Side-chain changes in a nanobody against a LuxR family regulator

The target was a LuxR family transcriptional regulator from Enterobacterales: MNIENKHLELSCSGFGDKFLKYFDWNDIDVTYSRVDLINHSVRTISSNYNWVLMVWDDDLDKKVKERLIPGIQYWNNYSAEFQKTLSKTDKKEMKVDFCTQYGGVYEITSINSRKKFSSNELLELYKLRAVISDYSQHVWKDNENIILPLRADISLSQQIEDNNRDILDFHHYMRFGNIRFTRKEMITIRLLLSHCRVKEISYIQGCSEATENKRILRIKEKLGCSYTSPSGLFQALKENGITLACLESLVSYP

The starting nanobody, numbered sequentially rather than by an antibody scheme, was: AVQLQASGGGFVQPGGSLRLSCAASGFTSLFAYDGWFRQAPGKEREFVSSINRGGSTTNYADSVKGRFTISRDNSKNTVYLQMNSLRAEDTATYYCAKIKLEPDGTEYYYWGQGTQVTVSS

Modelled complex:
């Protein structure tokens, strides 16, 4: 798969149009990437297709391992190759990555900016990540022409060991209204909201696909949508206030 | 608290010009834009013009395109509406607003006080 392809370019144009009300594209670029260590693939979308080309032309996708650390990272703390590429854009006053890990799948929302963000602005960006993810996964759903090969040599088992942290580790269960989800159910919901397939989820959870399908059915039963399509499940989650940003911003029990 | 102060309204003859200003304080959001709206007596408030945070994207109602120009001065946190070739139908109370976008696309409006524009021979 070639990074220079019309399908990727068109998806980036659509991304720019979708989020135009949120951003001034003269000041900011937004890039969202899903790095899949299980299937050895990358999906990416950006408000600036040319920035995506520059990152791949400089082989920074081969060095993506530095970026696969859950949390917030700034590019000026990465190796010199990242600094060199960043210098090629005038939106370099701040370059920040928001990374979320779900086993062998990593999501990175990455921002180039002409100016530094306040703490409130960083929080606003953090909250928008779920909307960006949902839109991007919808764009990717039926378009295999925009799947890129993972060119970095990353061991899945070593990367999982190195980054085995989960914000849900501090919560045995969570309540949303009158609905209670177990920790494993919450992990499954987070992975479903990140558009992981059952194969990926079962691998991360250390269980069979049959076991994971039973867990998904139980989640649907709790939400009252046992016989709905995947879009019906996402709608039920939304109606109950269960979003990716909500799950990543969970407050500890007192 | 968010405070918006609109000024520049008045009486003008048809074909004349006015410049409205809206100075803001106490508002910060990455996901916001500015707008001018107007309300004539007996009518609902209607959109006039908008401008994004950086000033690069502007929008106009069809009824004002080519006659009105929205602009901003970020050093003064002030948004302007230059109104040229004014017509009797432009008579209204003009309101400025800051519009904050929530992640789900919901818009929350912070309104300034209105300023009267009267176009009469």

All structures and outcomes described here were predicted by computation, and none was measured experimentally.

The first mutant combined L30V in CDR1 with N52R in CDR2 and scored below the starting nanobody, which remained the working design. Valine kept leucine's contacts with target F117, E121, E124 and L125. Arginine reached target K21, where asparagine had only grazed F23 and D24, but binder G54 lost its backbone hydrogen bond to target D24, and binder P103 left target K127. Those losses may have outweighed the gain.

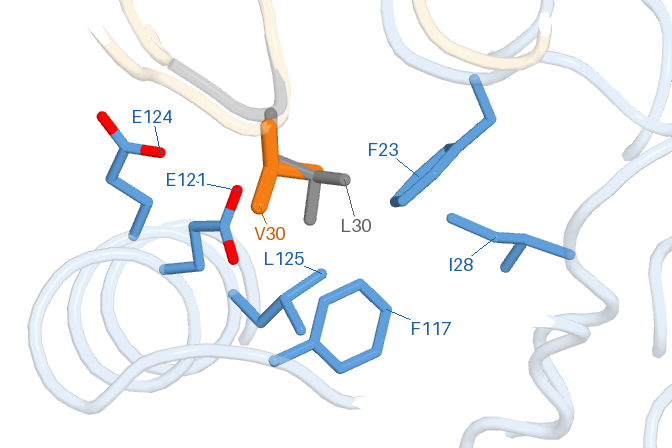
L30V near target F117, E121 and L125, with the old side chain gray, the new one orange and target residues blue. In every panel, a dashed line is a polar contact in that particular model; the description keeps to bonds found in a majority of the models.

L30R with F31N ranked far lower and was discarded. The original leucine and phenylalanine had covered a largely hydrophobic target patch including Y22, F23, F117, L125 and L128. The mutant could not be placed reliably, plausibly because charged and polar side chains were poor partners for that surface.

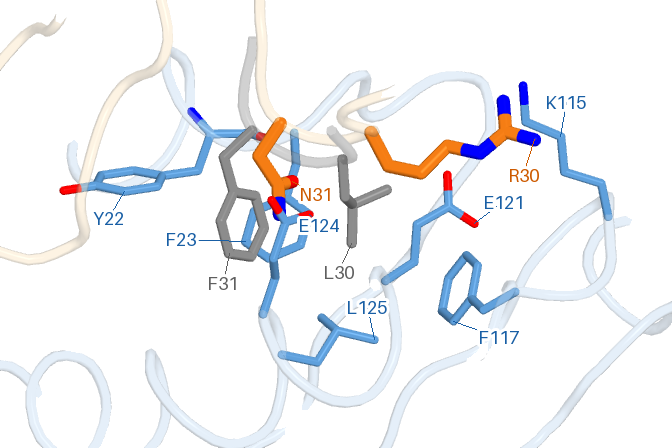
L30R and F31N laid onto the earlier pose, near target Y22, F23, F117 and L125.

A32G with K100T was a better predicted binder and became the working design. Alanine had made no stable contact, whereas glycine formed a backbone-to-backbone hydrogen bond with target Y22. The nanobody shifted, bringing its Y33, N52 and L101 against target Y22, K21 and F19, respectively, at the cost of some earlier contacts. In CDR3, K100 had only brushed target E124, and threonine found no steady partner. Removing alanine's methyl group may have let the backbones meet, although neither change was tested alone.

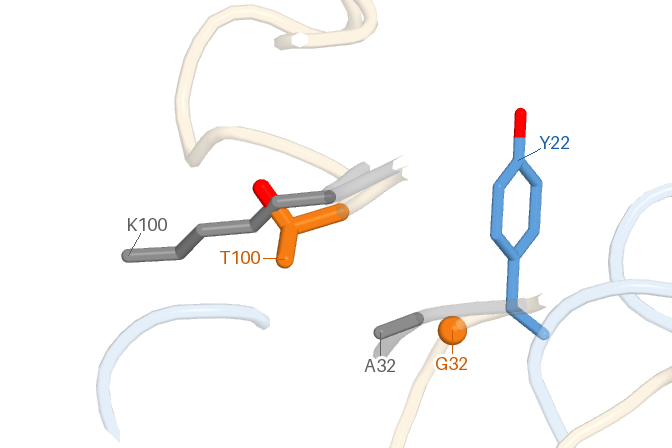
A32G and K100T with target Y22, the old binder laid onto the new pose.

S29G and L101V together scored far below the working design and were dropped. Glycine lacked the hydroxyl with which serine had bonded to target E124. In CDR3, leucine had spanned target F19, Y22, L128 and V131, while the shorter valine reached only Y22 and L128. Either loss could have mattered.

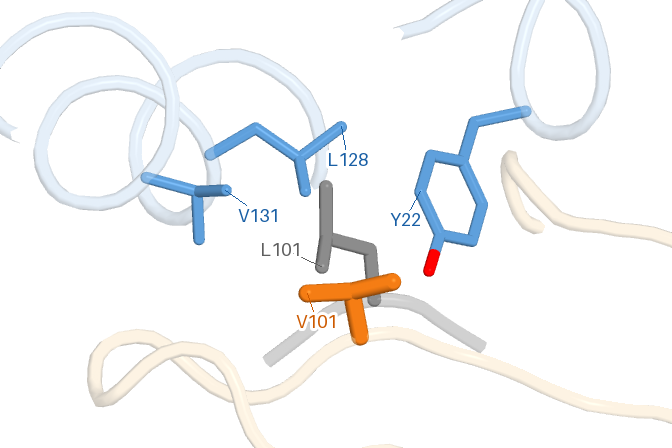
L101V near target Y22, L128 and V131, the old binder laid onto the new pose.

F31Y with P103Q ranked about level with the working design and was not adopted. Tyrosine stayed against target F23, E124 and L128, trading F117 and L125 for Y22, while binder L30 picked up target L125. Glutamine lay against target K127 as proline had. The packing seemed to have been redistributed with little net effect.

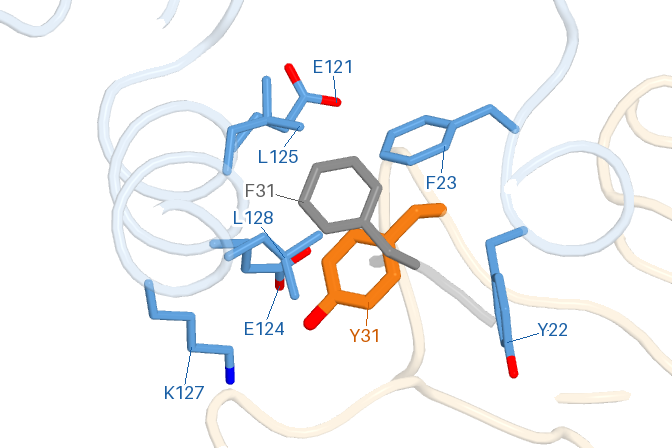
F31Y among target Y22, F23, E124 and L128.

Pairing G32S with P103L gave a poorer predicted binder, so neither was kept. Serine lost glycine's backbone hydrogen bond to target Y22. Leucine added target L128 to the existing K127 contact, and binder Y33 gained a hydrogen bond to target K21, but these additions apparently did not make up for the backbone pairing.

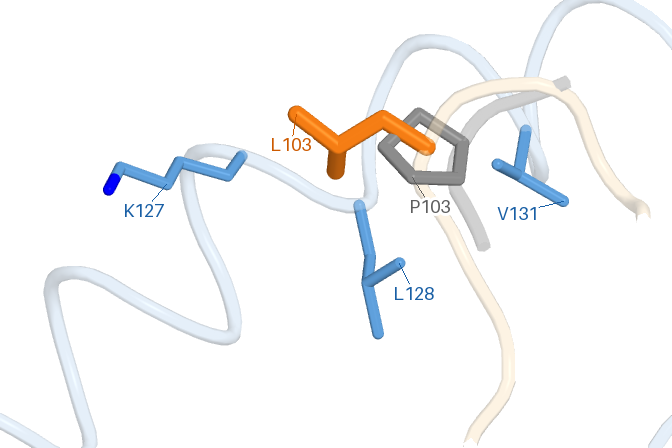
P103L near target K127, L128 and V131, the old binder laid onto the new pose.

With F31V and S56T, the nanobody ranked higher, and both changes were carried forward. Valine gave up target F117 and L125 but gained Y22 and a hydrogen bond from its backbone to E124, while binder L30 took over the contact with target L125. Position 56 stayed at the fringe with either residue. The contacts suggested a better-seated CDR1, without ruling out a contribution from threonine.

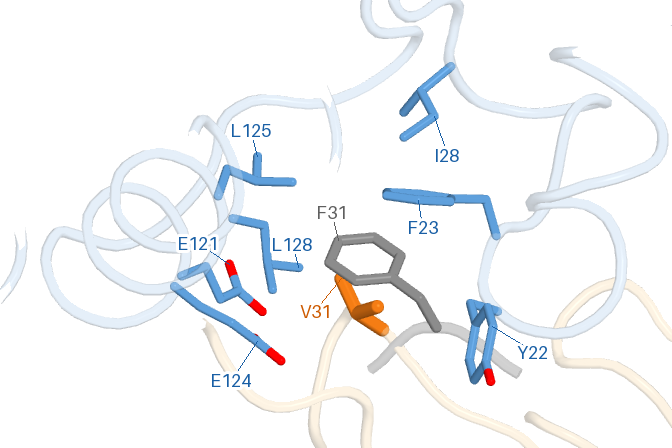
F31V among target Y22, F23, E124, L125 and L128.

N52S with G54E scored about the same, leaving the working design unchanged. Serine still touched target K21 but lost asparagine's hydrogen bond to the backbone of target L20. Where glycine had made little contact, glutamate met target L20 and D24 and bonded to the W25 backbone. It also brought a negative charge close to that of D24, so gains and penalties may have cancelled.

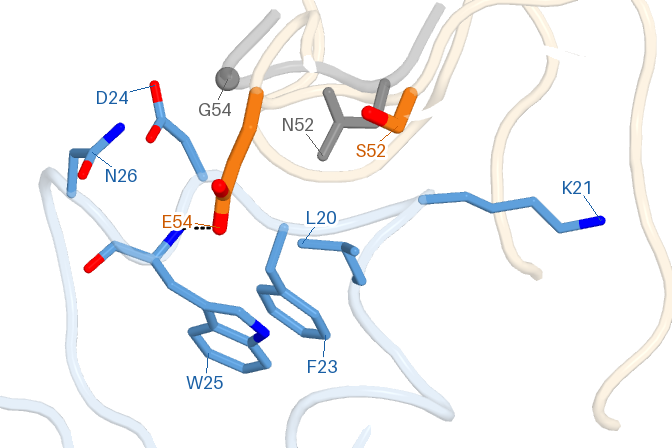
G54E and N52S near target L20, K21, D24 and W25.

V31F with Y33F ranked lower and was set aside. Restoring phenylalanine at 31 recovered target L125 but lost the Y22 contact and the backbone hydrogen bond to E124, and binder L30 came away from target L125. At 33, the ring lay against target K21 and Y22 with or without its hydroxyl. The contact differences thus pointed to position 31, though they did not isolate it.

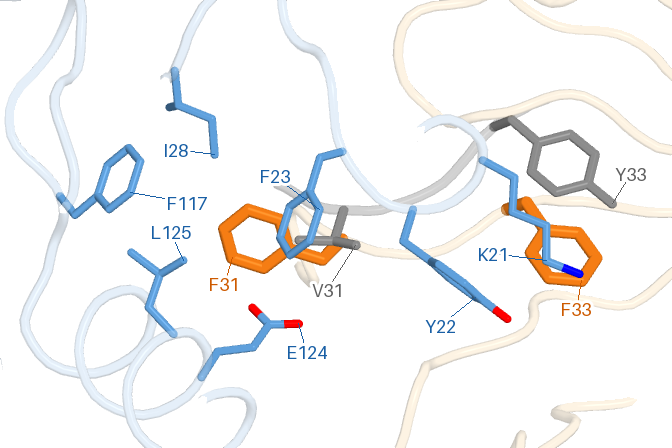
V31F and Y33F near target K21, Y22, F23 and E124.

The mutant carrying L30H and Y33W scored below the working design and was not retained. Histidine formed a hydrogen bond to target E121 but gave up leucine's packing against F117 and L125. Tryptophan had the same partners as tyrosine, target K21 and Y22. Exchanging hydrophobic contact for a polar bond may have been a poor trade here.

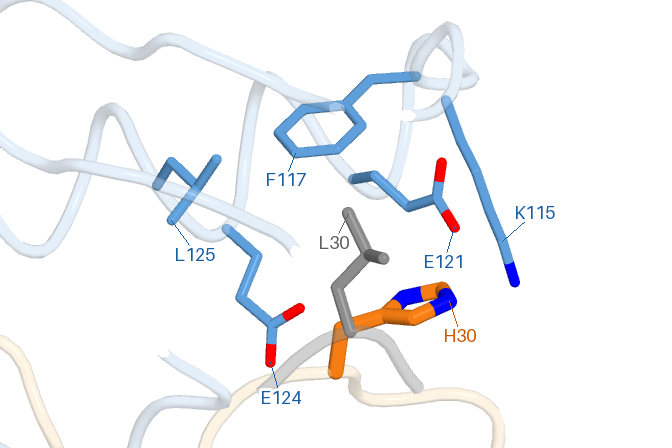
L30H near target F117, E121, E124 and L125.

G32W with G54F was a far poorer predicted binder and was rejected. Phenylalanine settled against target F23 and D24, which glycine had only skimmed. Tryptophan, despite its size, scarcely met the target, and the backbone hydrogen bond to target Y22 disappeared. Alanine and serine at 32 had also lacked that bond, suggesting that it required glycine's small size or backbone freedom.

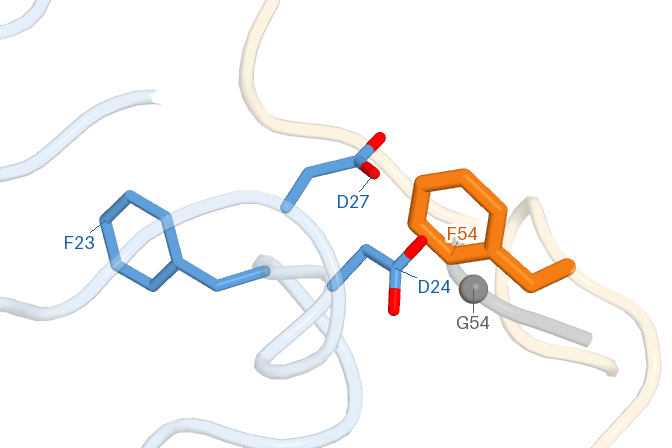
G54F near target F23, D24 and D27.

V31W with T57A scored above the working design and replaced it. Tryptophan kept target F23 and E124, exchanged Y22 and L128 for F117, E121 and L125, and made a hydrogen bond to the E121 backbone in place of valine's bond to E124. Binder S29 traded its own E124 bond for packing against target N120 and E121, binder L30 left target F117 and E121, and binder L101 regained target V131. Alanine at 57 touched target L20 as threonine had. The indole, a broad nonpolar ring with a hydrogen bond donor, was the likelier contributor, but the changes were only tested together.

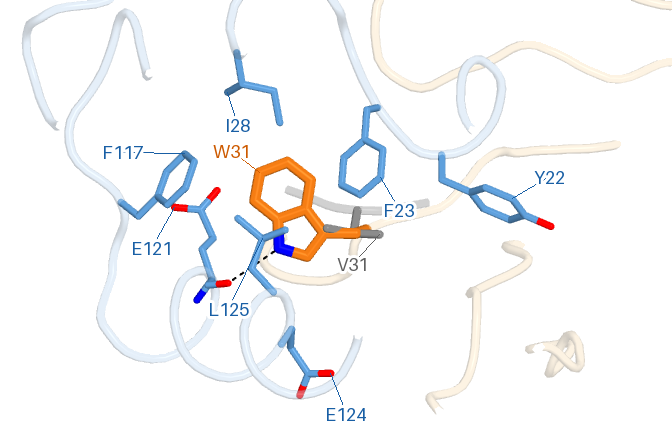
V31W among target F23, F117, E121, E124 and L125.

L101Y and E107V ranked far lower as a pair and were discarded. No dependable arrangement of the complex emerged, so only the old contacts offered clues. Leucine had fitted among target F19, Y22, L128 and V131, where tyrosine may have been too bulky. Glutamate had formed a salt bridge with target K21 and a hydrogen bond to Y22, neither of which a valine side chain could supply.

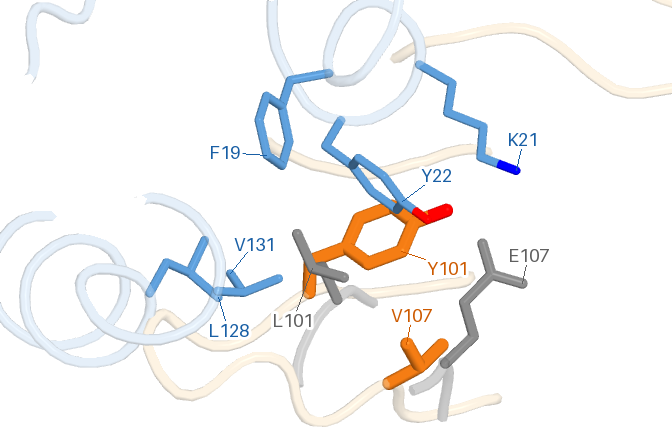
L101Y and E107V laid onto the earlier pose, near target F19, K21, Y22, L128 and V131.

W31H with E107L scored far below the working design, which again stood. This mutant's position on the target was also uncertain. Histidine offered a smaller, more polar ring to target F23, F117 and L125, and leucine could not replace the salt bridge with target K21. Both mutants lacking binder E107 fared badly, but each had also altered a major hydrophobic contact.

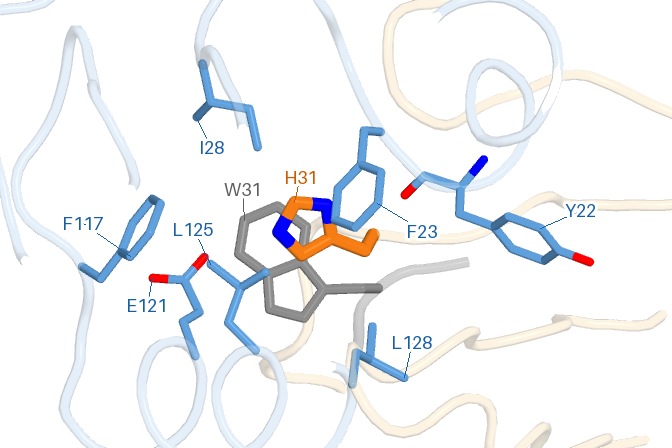
W31H laid onto the earlier pose, near target F23, F117, E121 and L125.

The best design carried F31W, A32G, S56T, T57A and K100T. It ranked far higher than the start, and its interface was predicted with confidence. Its sequence was: AVQLQASGGGFVQPGGSLRLSCAASGFTSLWGYDGWFRQAPGKEREFVSSINRGGTATNYADSVKGRFTISRDNSKNTVYLQMNSLRAEDTATYYCAKITLEPDGTEYYYWGQGTQVTVSS

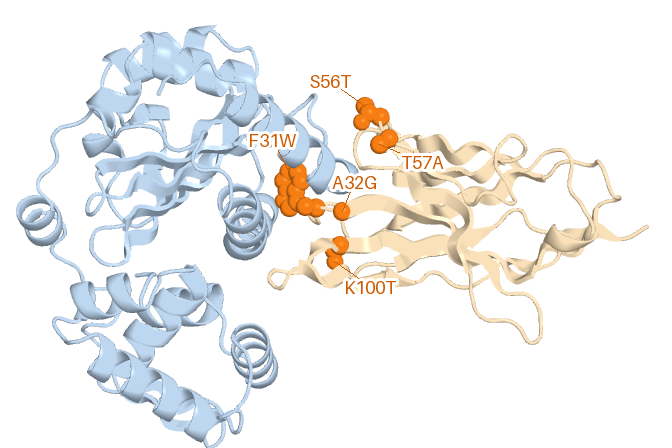
The whole final complex, with the target pale blue, the binder pale orange and side chains differing from the start as orange spheres.

Against this target, the predictions favored two hydrophobic anchors: tryptophan at binder position 31, covering target F23, F117 and L125 while bonding to the E121 backbone, and leucine at 101, among target F19, Y22, L128 and V131. Size alone did not explain position 31, since designs with valine also outranked those with phenylalanine. The predictions further favored glycine at 32, pairing with the backbone of target Y22, and glutamate at 107, facing target K21. Around these, the best design retained binder L30, the Y33 ring against target K21 and Y22, the N52 hydrogen bond to target L20 and the R53 salt bridge with target E121.

The changes to avoid, all inferred from paired substitutions, were any side chain at binder position 32, polar residues at 30, smaller polar residues at 31, a shorter or bulkier residue at 101, and loss of the negative charge at 107. Extra contacts at the edge of the site did not rescue mutants that had lost the backbone pairing with target Y22.